Fitting a minibinder to the helical face of a GINS family protein

A helical surface that mixes greasy, polar and charged side chains poses a problem of matching: a partner must cover the hydrocarbon without leaving polar groups stranded. Here that surface belongs to a DNA replication complex GINS family protein from Nitrosopumilaceae, and the partner is an 89-residue minibinder. All structures and binding changes described are computational predictions, not observations.

Target sequence: MENIKELIEEINSRKPKDYEKMSIKEVSNELHKVMEFEQMIVKKIKLFEDDHQEPDLIKYAKMIYKKIIERETSLIQETYLKKIDSQYLNS

Starting binder: MSKKVKEVLFKLISSLEELIEAGRKALRSEVLKKDFEKELKEFKEKLFKKVEKLEEAGLEEEAIEYAYNAAFLFKRSIYKELEELVESR

Predicted structure:
């Protein structure tokens, strides 16, 4: 990842996986992977910001990554809860 | 419930209580469109029952992870509702 424009493209191109076809453990692992991805994004945005790259694009990247990460983590967490409910808590 | 699971649950619920109180102060409204305290009470009761069942089944790690994920989703829903109230002011 060489610049803010490439990072924005990576963020925008990210698509959720088919979590419903995964096991409970696999879904849990996917949540950790998304959290690692978020950490990488935050670090790169900071680096590009300190490098004084295009400030309007930095602001845009900060806005969109939070929205995309929030949506994906919600989907994973909702799937995790549904699988636990169905497998262990379903009467 | 084990002491470890109880500590996790108390920490999570306390964090949600703090969020609701912070939202109330920020809005400076005695009358909210949503009864967040009732929603939290209902969430807490359901969460504690589910976590207890998982722990009784020998699934302590799953119980803790379930609690974290459920609380995170509840917190996110509260944030969204508070943001909508701020924007409507």
């Amino acid at each position: 990842m060489e610049n803010i424009k490439e990072l924005i493209e990576e963020i925008n191109s990210r698509k959720p996986k088919d979590y419903e076809k995964m096991s409970i453990k696999e879904v849990s692992n996917e949540l950790h992977k998304v959290m690692e991805f978020e950490q990488m994004i935050v670090k790169k945005i900071k680096l590009f910001e300190d490098d004084h790259q295009e400030p309007d694009l930095i602001k845009y990247a900060k806005m969109i990554y939070k929205k995309i990460i929030e949506r994906e983590t919600s989907l994973i967490q909702e799937t995790y809860l549904k699988k636990i409910d169905s497998q262990y808590l379903n009467s | 419930m084990s002491k470890k699971v109880k500590e996790v649950l108390f920490k999570l619920i306390s964090s949600l209580e703090e969020l609701i109180e912070a939202g109330r102060k920020a809005l400076r409204s005695e009358v909210l469109k949503k009864d967040f305290e009732k929603e939290l009470k209902e969430f807490k009761e359901k969460l504690f029952k589910k976590v207890e069942k998982l722990e009784e089944a020998g699934l302590e790690e799953e119980a803790i992870e379930y609690a974290y994920n459920a609380a995170f989703l509840f917190k996110r829903s509260i944030y969204k509702e508070l943001e909508e109230l701020v924007e409507s002011r």

At the outset, the binder's L54 and L59 rest against the target's Y88, and its K50 pairs with the target's D85. Its third helix runs along the target from I84, past Q77, to E70. Each variant is made from, and compared with, the best design so far, called the template.

With L59E, N69D, L73D and R76K, predicted binding is greatly diminished. The binder docks differently. Its residue 59 leaves the target's Y88, and residue 73 leaves the target's S74, Q77 and E78. Binder residue 69 trades the target's Q77 and Y80 for Q39 and K43, while residue 76 abandons the target's E70, T73 and S74 for M35 and E36. Replacing packed leucines with carboxylates is plausibly costly, though no single change can be blamed.

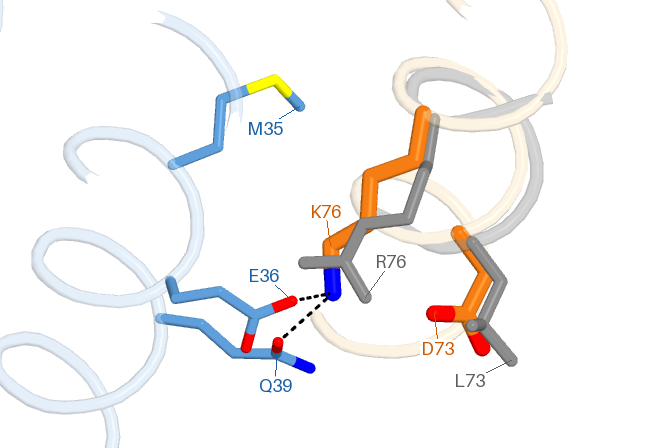
R76K and L73D near the target's M35, E36 and Q39, with the old binder laid onto the new pose; old side chains are gray, new ones orange and target residues blue. In every panel, a dashed line is a polar contact in that particular model; the text goes by what most predictions agree on, which may be fewer bonds.

If L32V is introduced, the predicted verdict is essentially no change. Neither leucine nor valine at this position in the binder's second helix makes steady contact with the target, and the template stays as it is.

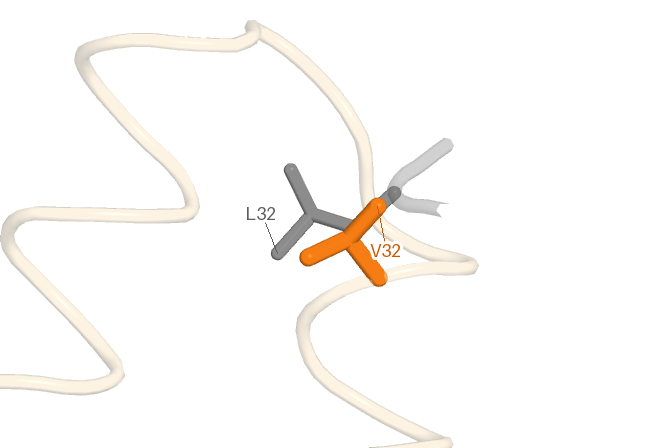
L32V, with no target residue close enough to draw.

The computed call for L73Y is a loss of binding. In the binder's third helix, leucine lies against the target's S74, Q77 and E78; tyrosine keeps S74 and E78 and reaches L81, but gives up Q77. A long, flat ring may suit this spot less well than a compact aliphatic group.

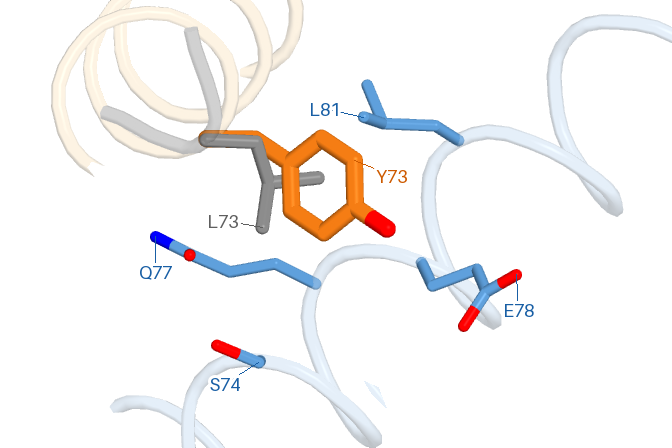
L73Y beside the target's S74, Q77, E78 and L81.

The A57K variant is predicted to bind more strongly than the template, and replaces it. Alanine, in the binder's second helix, has no lasting contact, whereas lysine reaches the target's Y88. Its methylene chain can probably lie along the ring while the charge stays in water. The gain comes even though the binder's N69 stops packing against the target's Y80.

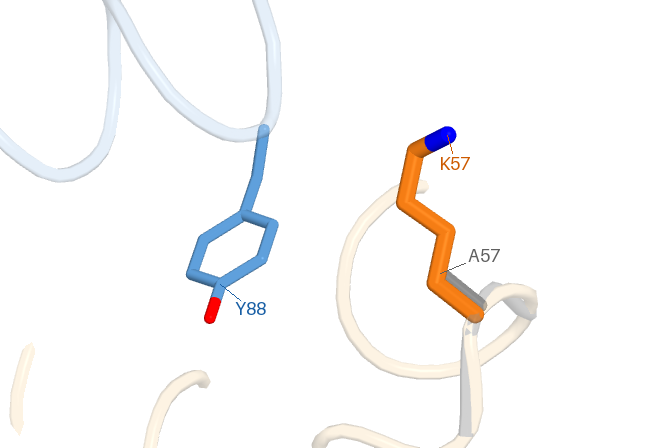
A57K beside the target's Y88.

For L54K, L59F, E62W and L73A together, the model expects far looser binding. It finds no reliable docking arrangement, so the new contacts are unknown. In the template, the binder's L54, L59 and E62 collectively cover the target's I84, Y88 and L89, and its L73 spans the target's S74, Q77, E78 and L81. Added charge, added bulk and lost hydrocarbon could each disturb that fit.

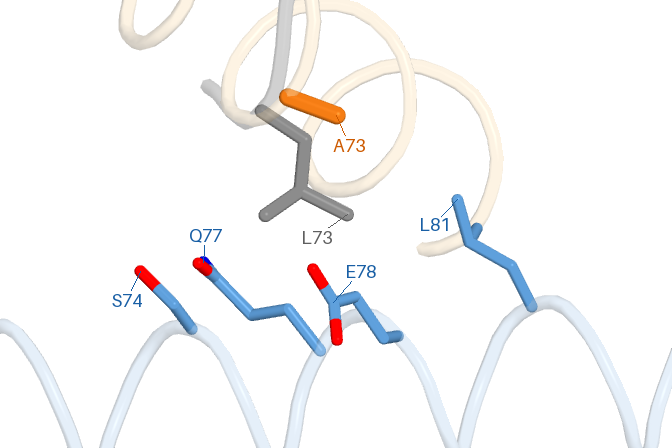
L73A with the target's S74, Q77, E78 and L81, the variant laid onto the earlier pose.

Were the binder to take on E17F, L54M, E65D and L73D, the predicted result would be a large loss of binding. Again the complex cannot be placed with confidence. The binder's E17 lies off the interface, but its L54 and L73 provide packing, and its E65 hydrogen-bonds to the target's S28 and Y80. Aspartate may be too short at 65 and too polar at 73, but these effects are not separated.

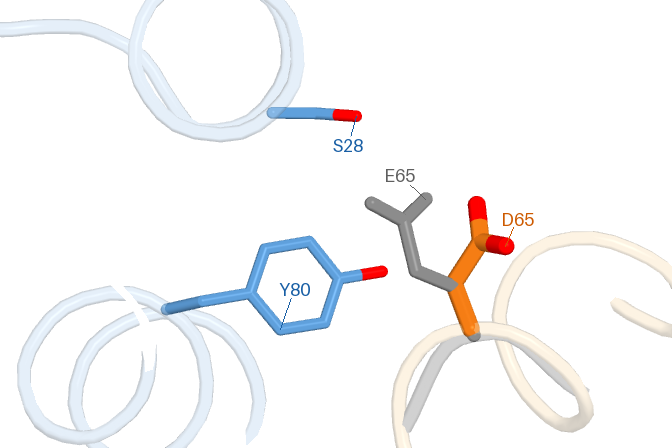
E65D with the target's S28 and Y80, the variant laid onto the earlier pose.

With K57E, predicted binding is diminished. Glutamate only grazes the target's Y88, against which lysine packs, and the return of the contact between the binder's N69 and the target's Y80 does not compensate. Taken with the alanine result, this suggests that position 57 benefits from a long hydrocarbon stem, a positive charge, or both.

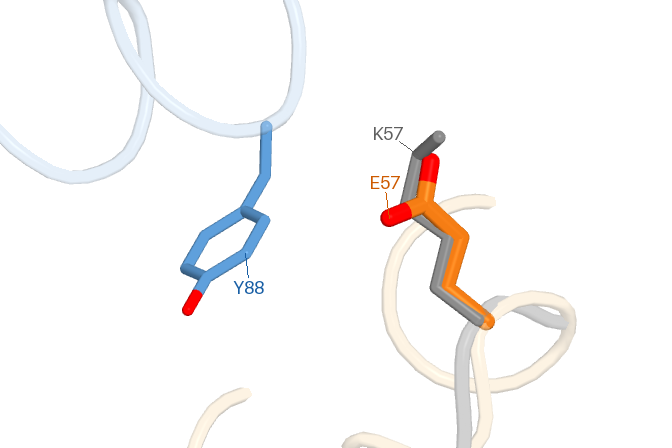
K57E beside the target's Y88.

If V31E is introduced, binding is expected to stay about the same. This position in the binder's second helix has no steady target contact before or after. The hydrogen bond from the binder's E65 to the target's Y80 disappears at little apparent cost, and the template is retained.

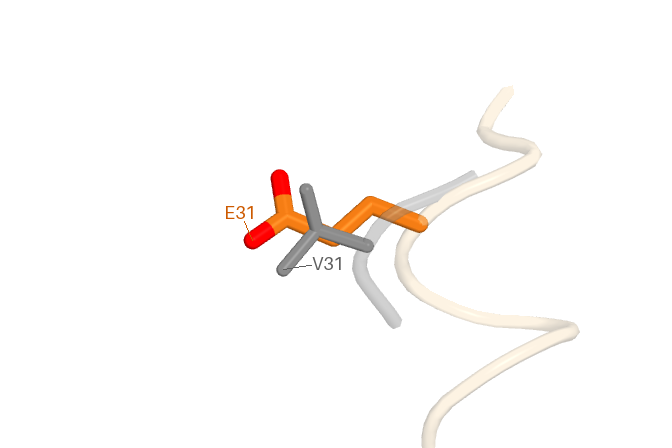
V31E, with no target residue within drawing range.

The computed call for L32V, F72K, L73I and V86K is a gain, and this variant becomes the template. The binder shifts on the target. Where its F72 lay against the target's Q77, K72 hydrogen-bonds to the target's H32 and packs against M35, using both its amine and its stem. The binder's I73 settles on the target's Q77 and L81, dropping S74 and E78. Binder residues 32 and 86 remain out of contact.

The shift also brings the binder's K57 onto the target's L89, its E62 onto Y88 and its N69 into a hydrogen bond with S28, while its L54 and E62 leave the target's I84. The changes at 72 and 73 are the likeliest contributors, since L32V was neutral alone, but neither is isolated.

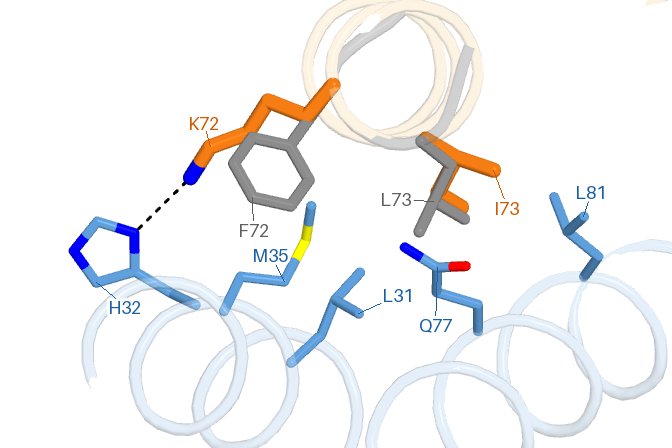
L73I and F72K among the target's L31, H32, M35, Q77 and L81, the old binder laid onto the new pose.

The variant with K57R, E62K, K72R and I73A is predicted to bind far more weakly than the template. In a displaced pose, the binder's R72 lies on the target's Q77 instead of H32 and M35, and its A73 scarcely reaches Q77 and L81. Its R57 moves from the target's L89 to Y88, bonding to the backbone, and its K62 keeps the Y88 contact. The binder's N69 loses the target's S28, L31 and Y80. Keeping positive charges at 57 and 72 is evidently not enough in this combination.

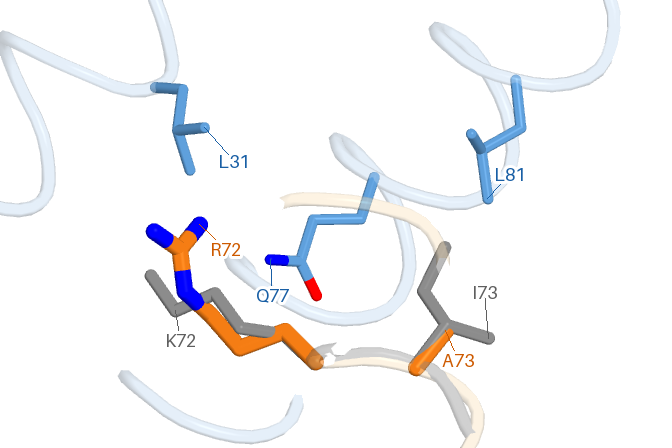
I73A and K72R near the target's L31, Q77 and L81, the old binder laid onto the new pose.

For A22E, the model expects looser binding. This residue in the binder's first helix makes no steady target contact in either form, so direct contacts do not explain the result. The pose nevertheless moves, breaking the links from the binder's K57, E62 and N69 to the target's L89, Y88 and S28, respectively. Glutamate may disturb the packing of the binder's own helices.

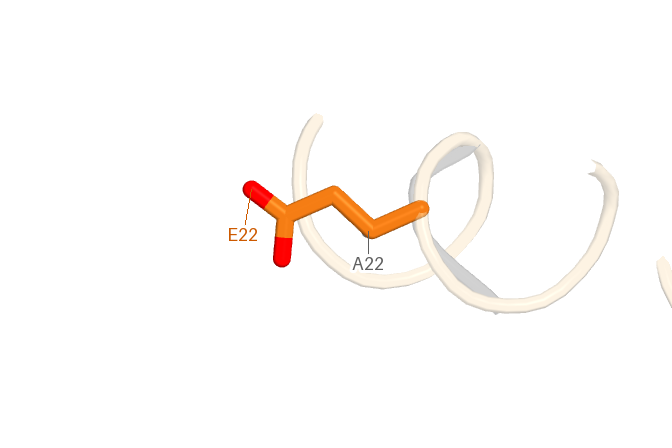
A22E, the old binder laid onto the new pose, with no target residue near enough to show.

Were the binder to take on E62A, Y66W, R76T and K80T, predicted binding would fall sharply. No dependable pose emerges. In the template, the binder's R76 forms a salt bridge with the target's E38, hydrogen-bonds to S74, Q77 and the E70 backbone, and packs against M35 and T73; the binder's K80 pairs with the target's E70. Threonine offers neither the reach nor the charge for these roles. The binder's E62 and Y66, which cover the target's Y88 and I84, also change, so the cause may be shared.

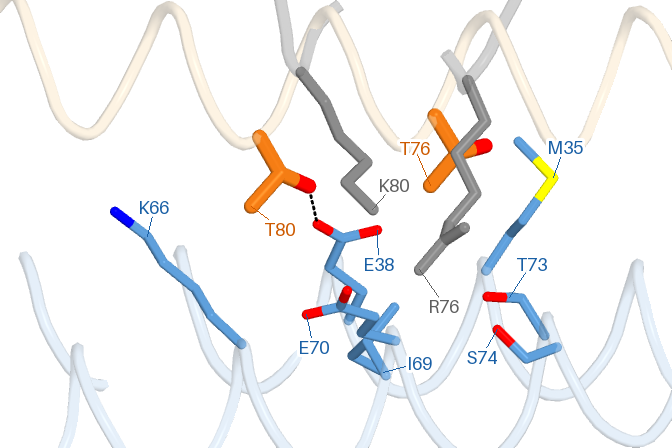
R76T and K80T with the target's M35, E38, K66, I69, E70, T73 and S74.

With L59V, predicted binding is diminished. This binder loop residue still touches the target's Y88, but the pose shifts. The binder's L54 and E62 move onto the target's I84, and the links from its K57, E62 and N69 to L89, Y88 and S28 are lost. Leucine's extra length may help hold the binder in register.

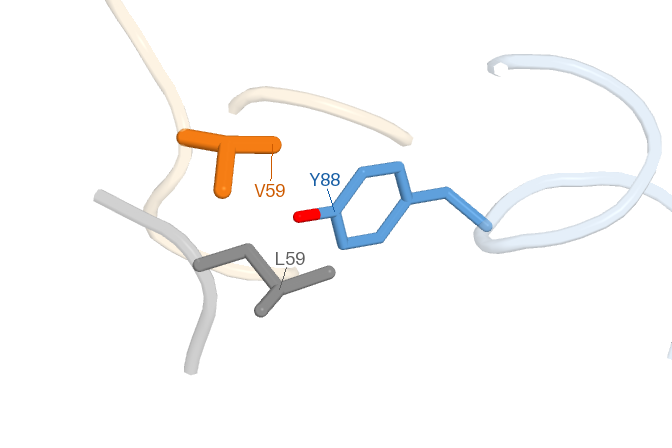
L59V beside the target's Y88.

If L59W, E62N, Y66F and R76L are introduced, the predicted verdict is severe impairment. The model gives no trustworthy complex. The changes at 59, 62 and 66 alter the binder's cover over the target's Y88 and I84, while leucine at 76 cannot supply arginine's salt bridge or side-chain hydrogen bonds. That lost polar chemistry is a reasonable suspect, though not a demonstrated cause.

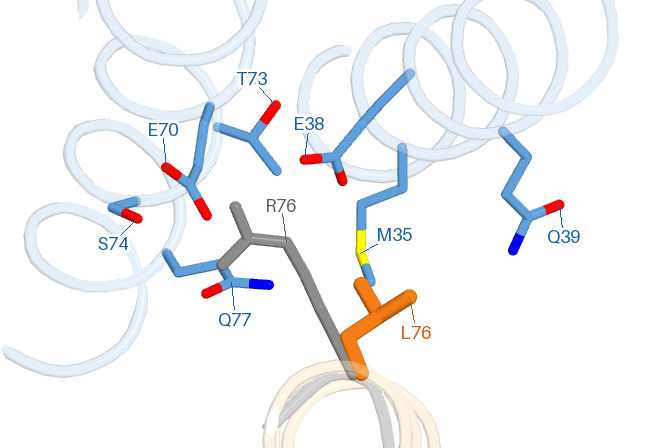
R76L among the target's M35, E38, Q39, E70, T73, S74 and Q77, the variant laid onto the earlier pose.

The computed call for E62S, E65Q, K72H and R76T is a loss. As the binder shifts, its residue 62 leaves the target's Y88 and only brushes Y80 and I84, and residue 65 exchanges a hydrogen bond with the target's S28 for packing on Y80. Binder residue 72 turns from the target's H32 and M35 to Q77, and T76 retains just a hydrogen bond to the target's E70. A pose is thus possible without arginine at 76, but these mostly shorter side chains appear to reach less of the site.

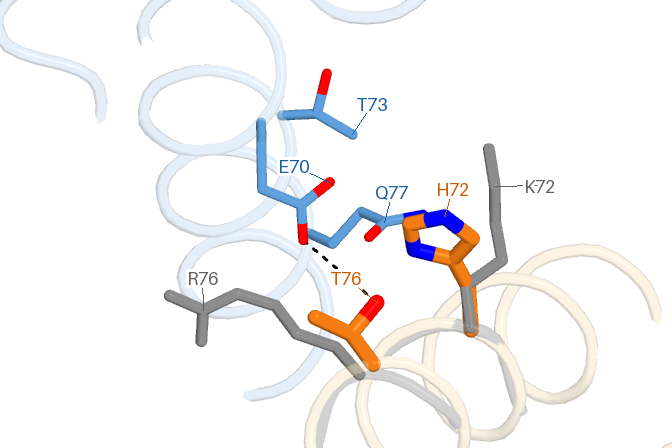
R76T and K72H near the target's E70, T73 and Q77, the old binder laid onto the new pose.

The variant with L40I, E61D, I73A and K86V is predicted to bind much more weakly than the template. Of these binder positions, only 73 has steady target contacts, and alanine hardly meets the target's Q77 and L81, which isoleucine covers. Lost packing there is the simplest inference and fits the other alanine variants, although the accompanying changes could act through the binder's fold.

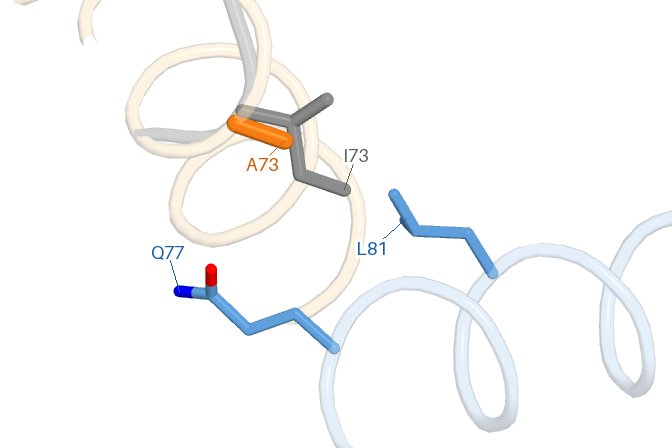
I73A beside the target's Q77 and L81, the old binder laid onto the new pose.

The best design overall carries A57K together with L32V, F72K, L73I and V86K. Its interface is modelled with confidence, and it is predicted to bind better than the starting binder.

Final binder: MSKKVKEVLFKLISSLEELIEAGRKALRSEVVKKDFEKELKEFKEKLFKKVEKLEEKGLEEEAIEYAYNAAKIFKRSIYKELEELKESR

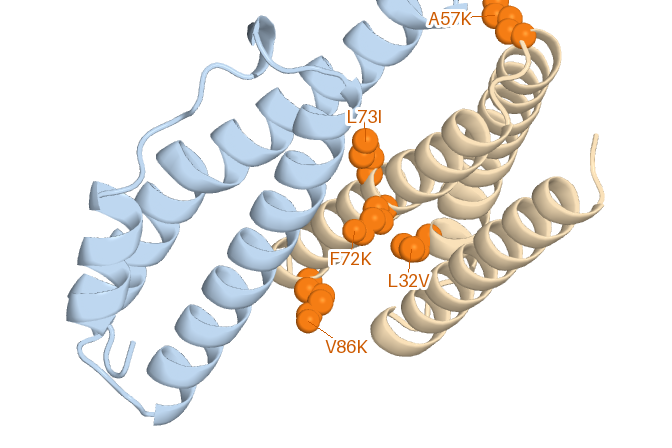
The final complex, with the target pale blue, the binder pale orange and side chains that differ from the start as orange spheres.

The predictions favor a binder that lays hydrocarbon over the target's I84, Y88 and L89, using L54, L59, Y66 and the stems of K50, K57 and E62. Single changes support lysine over alanine or glutamate at binder position 57, and leucine over valine at 59. Against the target's Q77 and L81, they favor a medium aliphatic side chain at 73: tyrosine does worse than leucine, and every combination containing alanine or aspartate there fares very poorly.

The polar parts of the site appear to want long, positively charged side chains, though this evidence comes from combined changes. The binder's K72 reaches the target's H32 and M35, R76 reaches E38, S74 and Q77, and K80 reaches E70. Its E65 and N69 add hydrogen bonds to the target's S28, and its K50 pairs with D85. The predictions discourage shortening the side chains at 72 and 76, replacing many contact residues at once, or assuming that a position off the interface, such as the binder's A22, is free to change.